Engineer: A binder has to make a water-exposed patch of helices and loops trade its water for protein, covering the greasy parts while giving polar groups new partners. Here that patch is on PYRD, a chloroplast riboflavin biosynthesis protein from maize, and the binder is a nanobody.

The target is: PRLAAGALSGRCQAQAAGDLDDAHYMRRCVELARKAAGHTSPNPMVGCVIVRDGRVVGEGFHPKAGQPHAEVFALRDAGNLAENATAYVSLEPCNHYGRTPPCTEALINAKVKEVVVGMTDPNPIVASKGIEKLQGAGISVRVGVEEALCRKLNEAYIHRMLTGKAFATLRATLSMNGIITNQIGKGADQSGGYYSQLMKEYDGVIISSDLAKMSALPLSREAGTNQPLCIIIAQGESSRLHIPSLSQEHASRAIVLADSPVTVEPAGVEVAVFRQIDLESILQLLAQRGLCSVLVDFREAGESFASLLNDFQEDKLVQKVVVEVLPFWLASDGLSNLAFGGSQSFPLKNLELRDVNGSVLLEGYV

The starting design is: EVQLVESGGGLVQPGRSLTLSCAASGFTFSEYSYGWYRQAPGKQRELVAAINSGSTLYADSVKGRFTISRDNAKNSIYLQMNSLRPEDTALYYCATKGYSYGSGKYYPLDYWGQGTQVTVSS

Predicted starting complex, target first:
């Protein structure tokens, strides 16, 4: 009865129609915001739609850090038509001066009648400040339209804001008979493939030193993409690490996290040395460097790399899991598994699946 | 320097037509929206029609009778007023309201013309 009739059945009247219009416009805000996927970090993705007399008169989204916020673009688009309009925005408008005047002032100056907000600012220090400023100026404000969708849009931003750690997704590949494999599905790393899309969406990708020595570093093949930072975990390494696919020109695309001093070829690759490497420390370091999201790409993983994941569910270090199941039955002697660390069993939440070029991609939350 | 200059007002008989023009200078014309506003004696200024890059908006009192348009090559905005009524008598203003972005900041723009009088009487 969680879907009790009261949630939907009482919405046949004009009020119910108005609620559906709100959801429609807020979903458009989310759609607009996604156009900036991979470009806004550490800022959230935000969209804004200005509606007057039942018609969209302006739209905008935040295209990247350092550029105006969604509301400014939407108000510029609407211009004179913004007066007495309703502004839909996926995240509470900012109310602080930074590089730009606050979006609350822009909305007030445009004389919008009403603002509909998908979610409040997740930062508790500033939460509701934008809403209060708008209400103080006589603007009607409604909050929570499509809130779950708006929160999912910025789950990495929210996680970093609340915990001080990067949002982490574990990616692995399985054969049909359940064997962890180092392969990626056919076409997945090409333009339009899911792996290429993941590399566009994540600020960093964590890989083993074995993968870095043997293969090209992960990258997105999507047009116009900011490539993820490659975070290479070097535990128990000799004093030298050679990354053959990385040119000196592109040394800044990688950082090596090592448990002892190591000389990296090519020159110019940053090396950070830890007395003991653990996933929590990695996620904190990456967040301090401005990364909101990281993908742990579980390929060519020896025991030391796998051990980073021993406590991930107990310590809430990984929020999301992405598993590709390949349409292969791999030969096995029954002993050829690399198990993740021994924690209690737990169900994944909000499981989703899709067909990706003959493989099955499974996604769920920890 | 931003300027908006209206023209085309005058005295007309009810039921006739009139075209107002607004010439804009001092900014990039195609990036802004424009509106026609009017103020009748003893009344507050009201929006009559507005146009941006993809939409138009009309006050209920003028829908079907007035048409706003623009010509980006001439940096001009027009208000075609058909089937004029005595209650359309007012001082008509062209205005642009928008935002500029520069040096990492945005600022509201609120520029108005001086107005052109339209009088509808028999």
């Amino acid at each position: 009865p969680r879907l009790a009739a009261g949630a939907l059945s009482g919405r046949c009247q004009a009020q119910a129609a108005g609620d559906l219009d709100d959801a429609h416009y807020m979903r458009r805000c989310v759609e607009l915001a996604r156009k900036a996927a991979g470009h806004t970090s550490p800022n959230p993705m935000v969209g804004c739609v200005i509606v007057r007399d039942g018609r969209v008169v302006g739209e905008g989204f935040h295209p990247k850090a350092g550029q105006p916020h969604a509301e400014v673009f939407a108000l510029r688009d609407a211009g004179n038509l913004a007066e007495n309009a309703t502004a839909y925005v996926s995240l509470e408008p900012c109310n602080h001066y930074g590089r730009t005047p606050p979006c609350t002032e822009a909305l007030i100056n445009a004389k919008v009648k009403e603002v509909v907000v998908g979610m409040t600012d997740p930062n508790p220090i500033v939460a509701s400040k934008g809403i209060e400023k708008l209400q103080g100026a006589g603007i009607s404000v409604r909050v929570g339209v499509e809130e779950a969708l708006c929160r999912k849009l910025n789950e990495a931003y929210i996680h970093r804001m609340l915990t001080g750690k990067a949002f982490a997704t574990l990616r692995a590949t399985l054969s049909m008979n359940g064997i962890i494999t180092n392969q990626i599905g056919k076409g997945a790393d090409q333009s339009g493939g899911y792996y290429s899309q993941l590399m566009k969406e994540y600020d960093g990708v964590i890989i083993s030193s074995d993968l870095a020595k043997m293969s090209a570093l992960p990258l997105s093949r999507e047009a116009g993409t900011n490539q993820p930072l490659c975070i290479i975990i070097a535990q128990g390494e000799s004093s030298r690490l050679h990354i053959p696919s990385l040119s000196q020109e592109h040394a800044s695309r990688a950082i090596v996290l090592a448990d002892s001093p190591v000389t990296v070829e090519p020159a110019g690759v940053e090396v950070a040395v830890f007395r003991q490497i653990d996933l929590e420390s990695i996620l904190q370091l990456l967040a301090q460097r401005g990364l909101c999201s990281v993908l742990v790409d579980f390929r060519e993983a020896g025991e030391s790399f796998a051990s980073l994941l021993n406590d991930f569910q107990e310590d809430k270090l990984v929020q999301k899991v992405v598993v590709e199941v390949l349409p292969f039955w791999l030969a096995s002697d029954g002993l050829s598994n690399l198990a993740f660390g021994g924690s209690q069993s737990f169900p994944l939440k909000n499981l989703e699946l899709r067909d990706v070029n003959g493989s099955v991609l499974l996604e769920g939350y920890v | 320097e931003v300027q908006l200059v209206e023209s085309g007002g005058g005295l007309v008989q009810p039921g006739r037509s009139l075209t107002l023009s607004c010439a804009a200078s001092g900014f990039t014309f195609s990036e802004y929206s424009y509106g026609w506003y009017r103020q009748a004696p003893g009344k507050q200024r009201e929006l009559v029609a507005a146009i941006n890059s993809g939409s138009t908006l009309y006050a209920d009192s003028v829908k079907g009778r007035f048409t706003i348009s623009r010509d980006n090559a001439k940096n001009s905005i027009y208000l075609q007023m058909n089937s004029l009524r005595p209650e359309d008598t007012a001082l008509y203003y062209c205005a642009t309201k928008g935002y500029s972005y520069g040096s990492g900041k945005y600022y509201p723009l609120d520029y108005w013309g001086q107005g052109t009088q339209v009088t509808v009487s028999s």

Analyst: All structures and binding outcomes here are computed predictions, not measurements. Numbering runs sequentially along each chain, not by an antibody scheme. The starting design has no reliable placement on the target.

Engineer: Trial 1 makes A50L in the binder's CDR2 loop, with K97Y and Y99D in CDR3. What happens?

Analyst: Predicted affinity stays equally poor. Adding bulk and making CDR3 more negative leaves the pose uncertain, so there are no contacts to interpret.

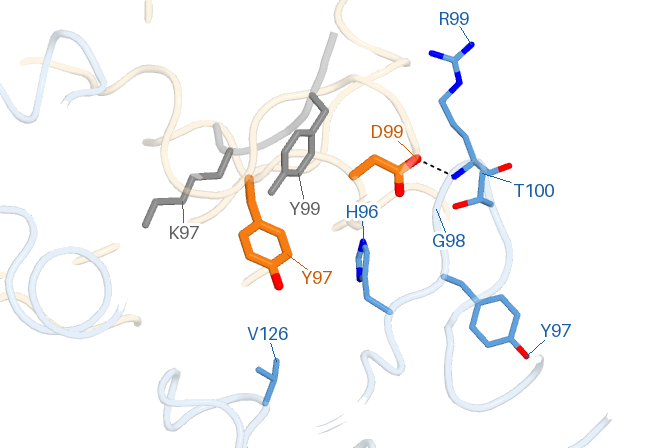
Y99D and K97Y near target H96, Y97 and R99, with the old binder laid onto the new pose, old side chains gray, new ones orange and target residues blue. Here and below, any dashes link polar atoms that lie close in one sampled model; the text goes by what most predictions agree on, which may be fewer bonds.

Engineer: Trial 2 combines Y34M in CDR1 with S100R and Y107T in CDR3.

Analyst: Predicted affinity is no higher. Giving up two aromatic rings and adding a positive charge produces no dependable pose.

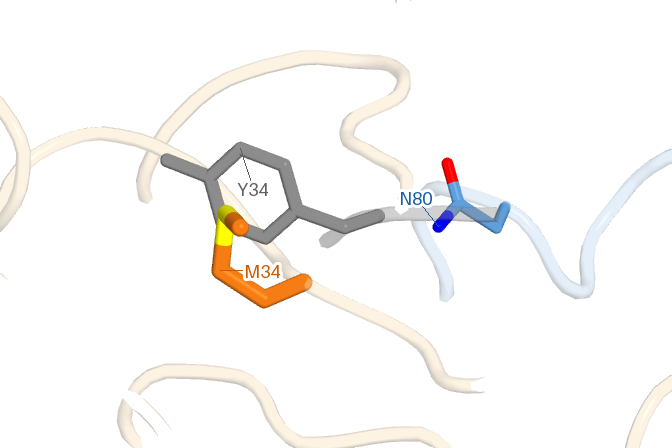
Y34M beside target N80.

Engineer: And trial 3, with G98P, S100R and Y107T, all in CDR3?

Analyst: The prediction is as poor as before. Proline restricts a backbone that glycine leaves flexible, but the binder still has no settled position.

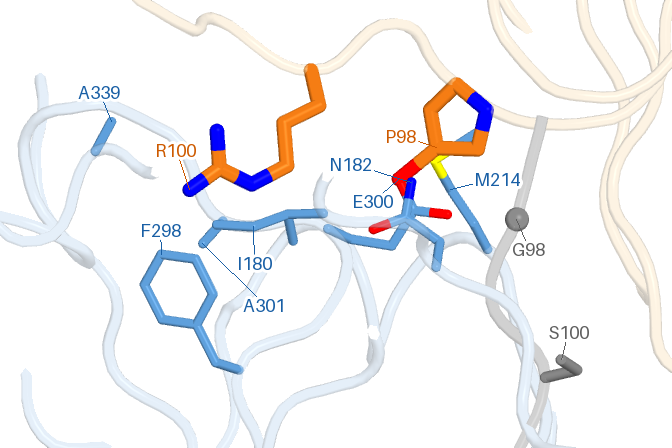
S100R and G98P near target I180, F298 and E300, with the old binder laid onto the new pose.

Engineer: Trial 4 pairs S100Y with Y107T.

Analyst: Predicted affinity is unchanged. In effect a tyrosine moves along CDR3, and placement remains unresolved.

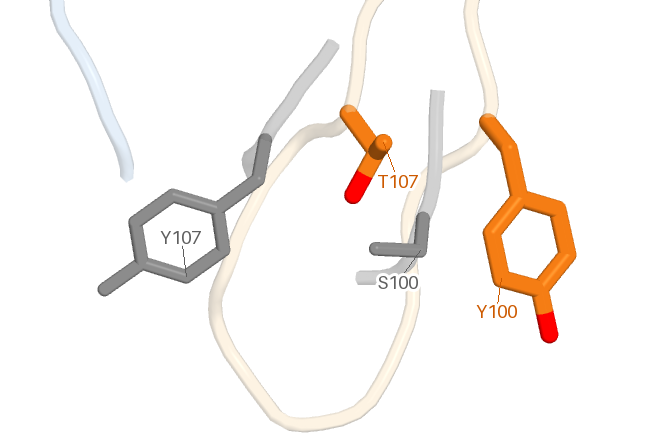
S100Y and Y107T, with no target residue close enough to draw.

Engineer: What about S30D in CDR1, with S100R and Y107T, in trial 5?

Analyst: Predicted affinity remains just as low. The added charges bring no trustworthy interface, and the start is still the best design so far.

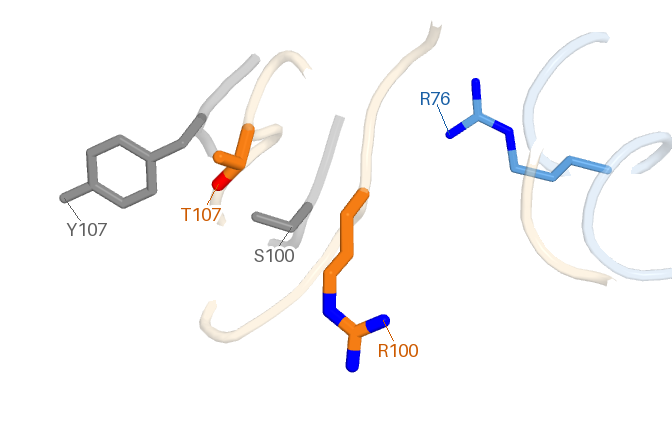
S100R and Y107T near target R76, with the old binder laid onto the new pose.

Engineer: Trial 6 makes S53R in CDR2, with S100T and Y107T.

Analyst: Predicted affinity is far higher, and all three replacements carry forward. A credible pose appears, yet binder R53 and T107 make no consistent target contact, and binder T100 only grazes target R76. Direct contacts don't explain the gain. An effect on loop shape is possible, but no single replacement can take the credit.

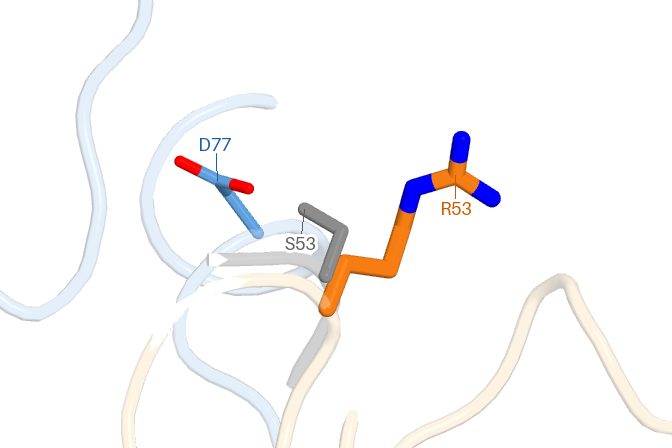
S53R near target D77.

Engineer: Trial 7 changes only CDR2, with L57Q.

Analyst: Predicted affinity is far lower. Binder L57 rests against target R52 and L81, and with glutamine the pose becomes unreliable. The two side chains are similar in size, so the likely cause is polarity: an amide is a poor partner for leucine and the hydrocarbon stem of arginine. L57 stays.

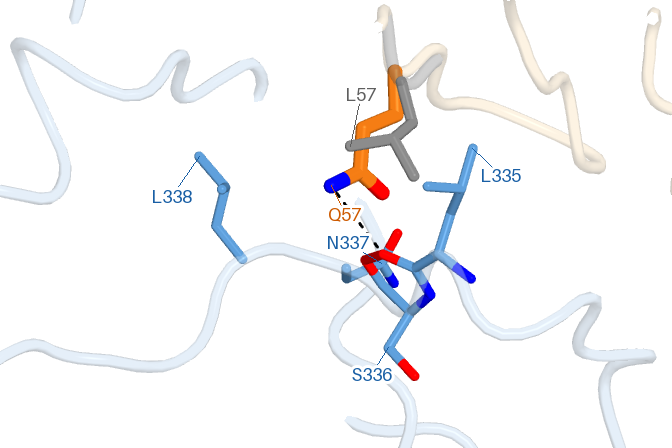
L57Q near target L335, N337 and L338, with the old binder laid onto the new pose.

Engineer: How do T100E and S103G in CDR3 fare in trial 8?

Analyst: Predicted affinity is probably lower, so neither is kept. Binder position 100 loses its light touch on target R76, and 103 has no steady contact either way. Binder S55 and K97 gain hydrogen bonds to the backbone of target V56 and N80, respectively, and binder L57 reaches target D53. However, binder Y106 loses its packing against target T100 and its hydrogen bond to the target P101 backbone, which may outweigh those gains.

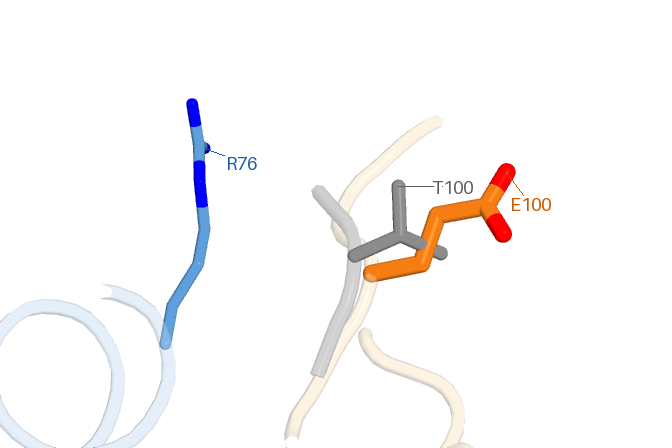
T100E near target R76.

Engineer: Trial 9 makes R53S, T100R and Y101W.

Analyst: This gives far lower predicted affinity and is dropped. Binder Y101 lies against target P68 and F73 beforehand, and afterward the binder cannot be placed with confidence. Tryptophan may be too large there, but the other two replacements could also be responsible.

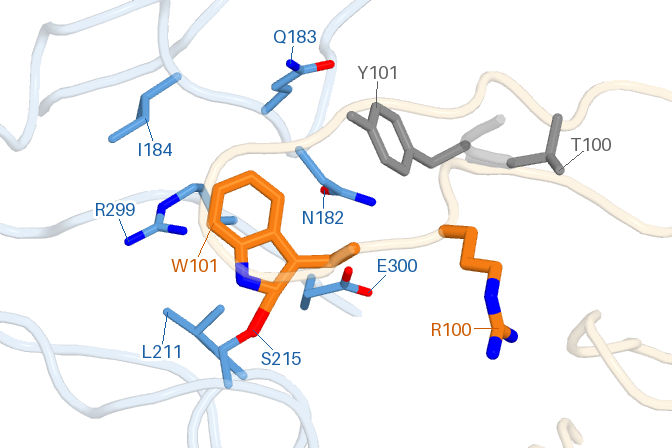
Y101W and T100R near target N182, R299 and E300, with the old binder laid onto the new pose.

Engineer: Trial 10 brings Y34M in CDR1 together with Y101I and P108W in CDR3.

Analyst: Predicted affinity is higher, making this the best design so far. Binder I101 keeps tyrosine's contacts with target P68 and F73 and adds V72 and R76. Binder W108 covers target N109 and A110, where proline had no stable contact. Binder M34 retains a backbone hydrogen bond to target N80. Elsewhere, binder L57 gains target D53, and binder Y99 gains target V72. Broader nonpolar packing plausibly helps, though the replacements' effects can't be separated.

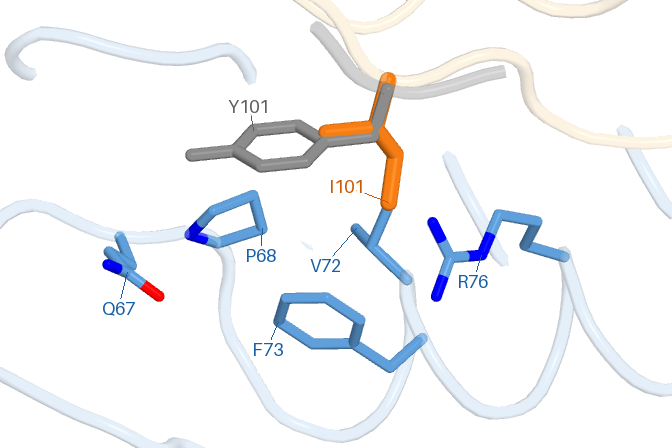
Y101I among target Q67, P68, V72, F73 and R76.

Engineer: In trial 11, what comes of G35H in CDR1 with I51W and L57E in CDR2?

Analyst: Predicted affinity is far lower, and none is kept. Binder G35 and I51 only brush target N80 and L81, respectively, while binder L57 sits against target R52, D53 and L81. Afterward no convincing pose remains. The larger residues may crowd the fold, and glutamate may be repelled by target D53. The result fits L57Q in suggesting that position 57 needs hydrocarbon.

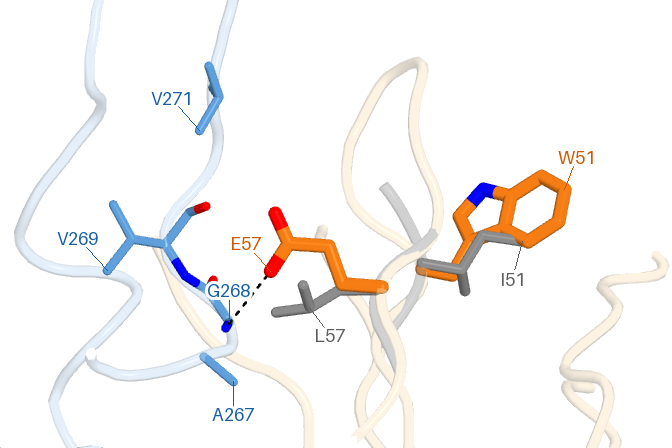
L57E and I51W near target A267, V269 and V271, with the old binder laid onto the new pose.

Engineer: Trial 12 alters CDR3 with T100E, G102T, S103G and G104S.

Analyst: Predicted affinity is slightly higher, and all four carry forward. Binder E100 and T102 have no lasting contacts. Binder G103 now skims target P68, and binder S104 adds light contact with target G66 and P68 to that with target T100. Binder Y99 gains a hydrogen bond to target N109. Since T100E and S103G together were probably unfavorable in trial 8, their effect may depend on the surrounding loop.

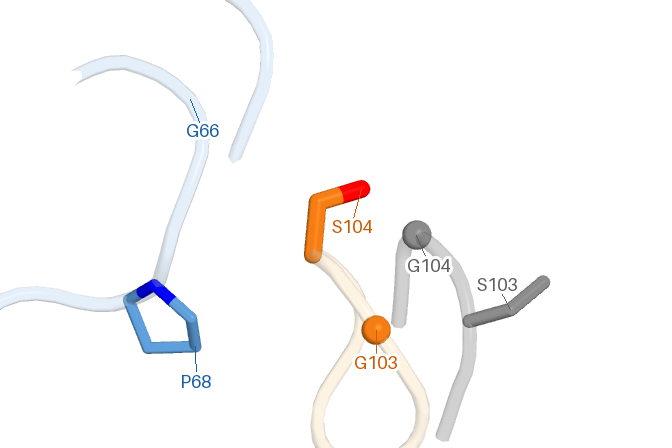
G104S and S103G near target G66 and P68.

Engineer: Trial 13 makes S104T, T107K and W108Y, also in CDR3.

Analyst: Predicted affinity is about the same, so the best design so far stands. Binder T104 settles against target G66, and position 107 still has no steady partner. Binder Y108 keeps target N109 but loses A110. Binder Y99 loses its hydrogen bond to target N109, and binder I101 loses target P68. These changes may offset each other or simply matter little.

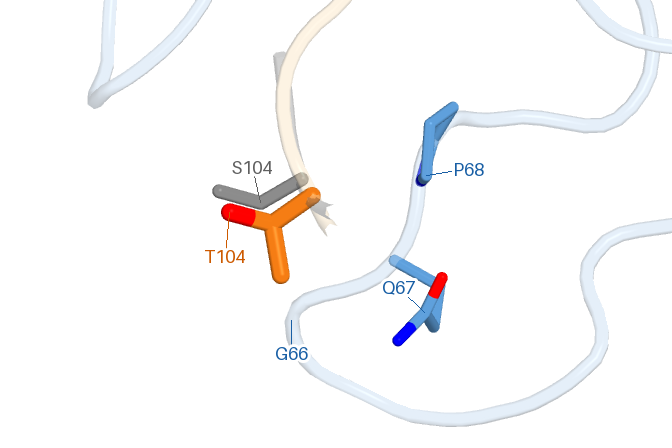
S104T near target G66, Q67 and P68.

Engineer: And trial 14, pairing T96L at the base of CDR3 with S104T?

Analyst: Predicted affinity hardly moves, and neither is adopted. Either residue at binder position 96 just grazes target N80. Binder T104 again meets target G66, and binder Y106 gains a hydrogen bond to the target P102 backbone. Possibly offsetting this, binder S33 loses packing against target N80, while binder N52 and T56 lose hydrogen bonds to target A78 and R55, respectively.

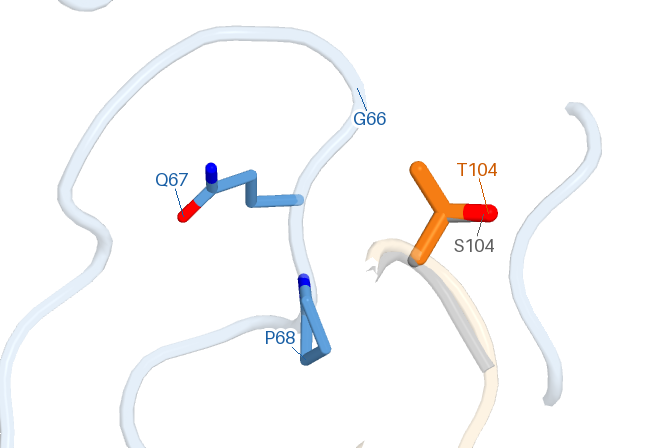
S104T beside target G66, Q67 and P68.

Engineer: Trial 15 makes T96L alone.

Analyst: Predicted affinity is essentially unchanged, so threonine stays. The faint contact with target N80 persists. Binder K97 loses its salt bridge to target E83, which suggests that this pairing is not decisive.

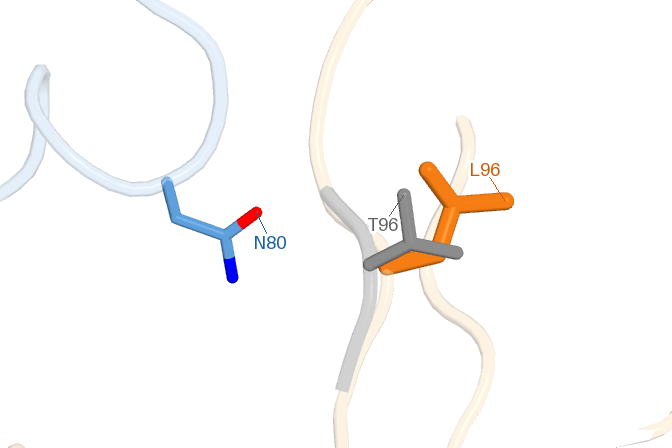
T96L near target N80.

Engineer: Which design is best overall?

Analyst: The one from trial 12, which differs from the start by Y34M, S53R, S100E, Y101I, G102T, S103G, G104S, Y107T and P108W. Its predicted affinity is far higher than the start's, though confidence in the interface is only moderate.

Its sequence is: EVQLVESGGGLVQPGRSLTLSCAASGFTFSEYSMGWYRQAPGKQRELVAAINRGSTLYADSVKGRFTISRDNAKNSIYLQMNSLRPEDTALYYCATKGYEITGSKYTWLDYWGQGTQVTVSS

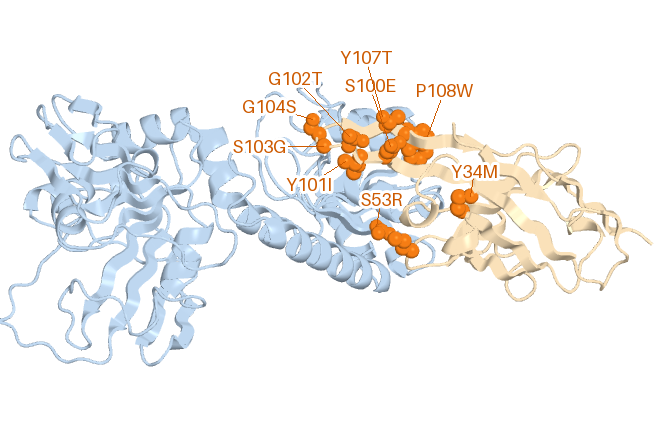
The whole final complex, with the target pale blue, the binder pale orange and side chains that differ from the start as orange spheres.

Engineer: What does this target want from a binder?

Analyst: The predictions favor a polar anchor flanked by nonpolar packing. Target N80 is the anchor, hydrogen-bonded by binder S33, framework Y37 and the backbone of binder M34, A95 and K97. Nearby, the amide of binder N52 bonds to the backbone of target V57, D77 and A78.

On one flank, binder A50 and L57 offer hydrocarbon to target L81. On the other, aromatic Y99 and Y106 and branched I101 of the binder gather around target V72, while binder W108 covers target N109 and A110. Binder R53 and T107 accompany the large predicted gain, but their roles are unexplained.

The predictions argue most directly against a polar residue at binder position 57. More tentatively, because those replacements came in groups, they disfavor extra bulk at binder positions 35, 51 and 101.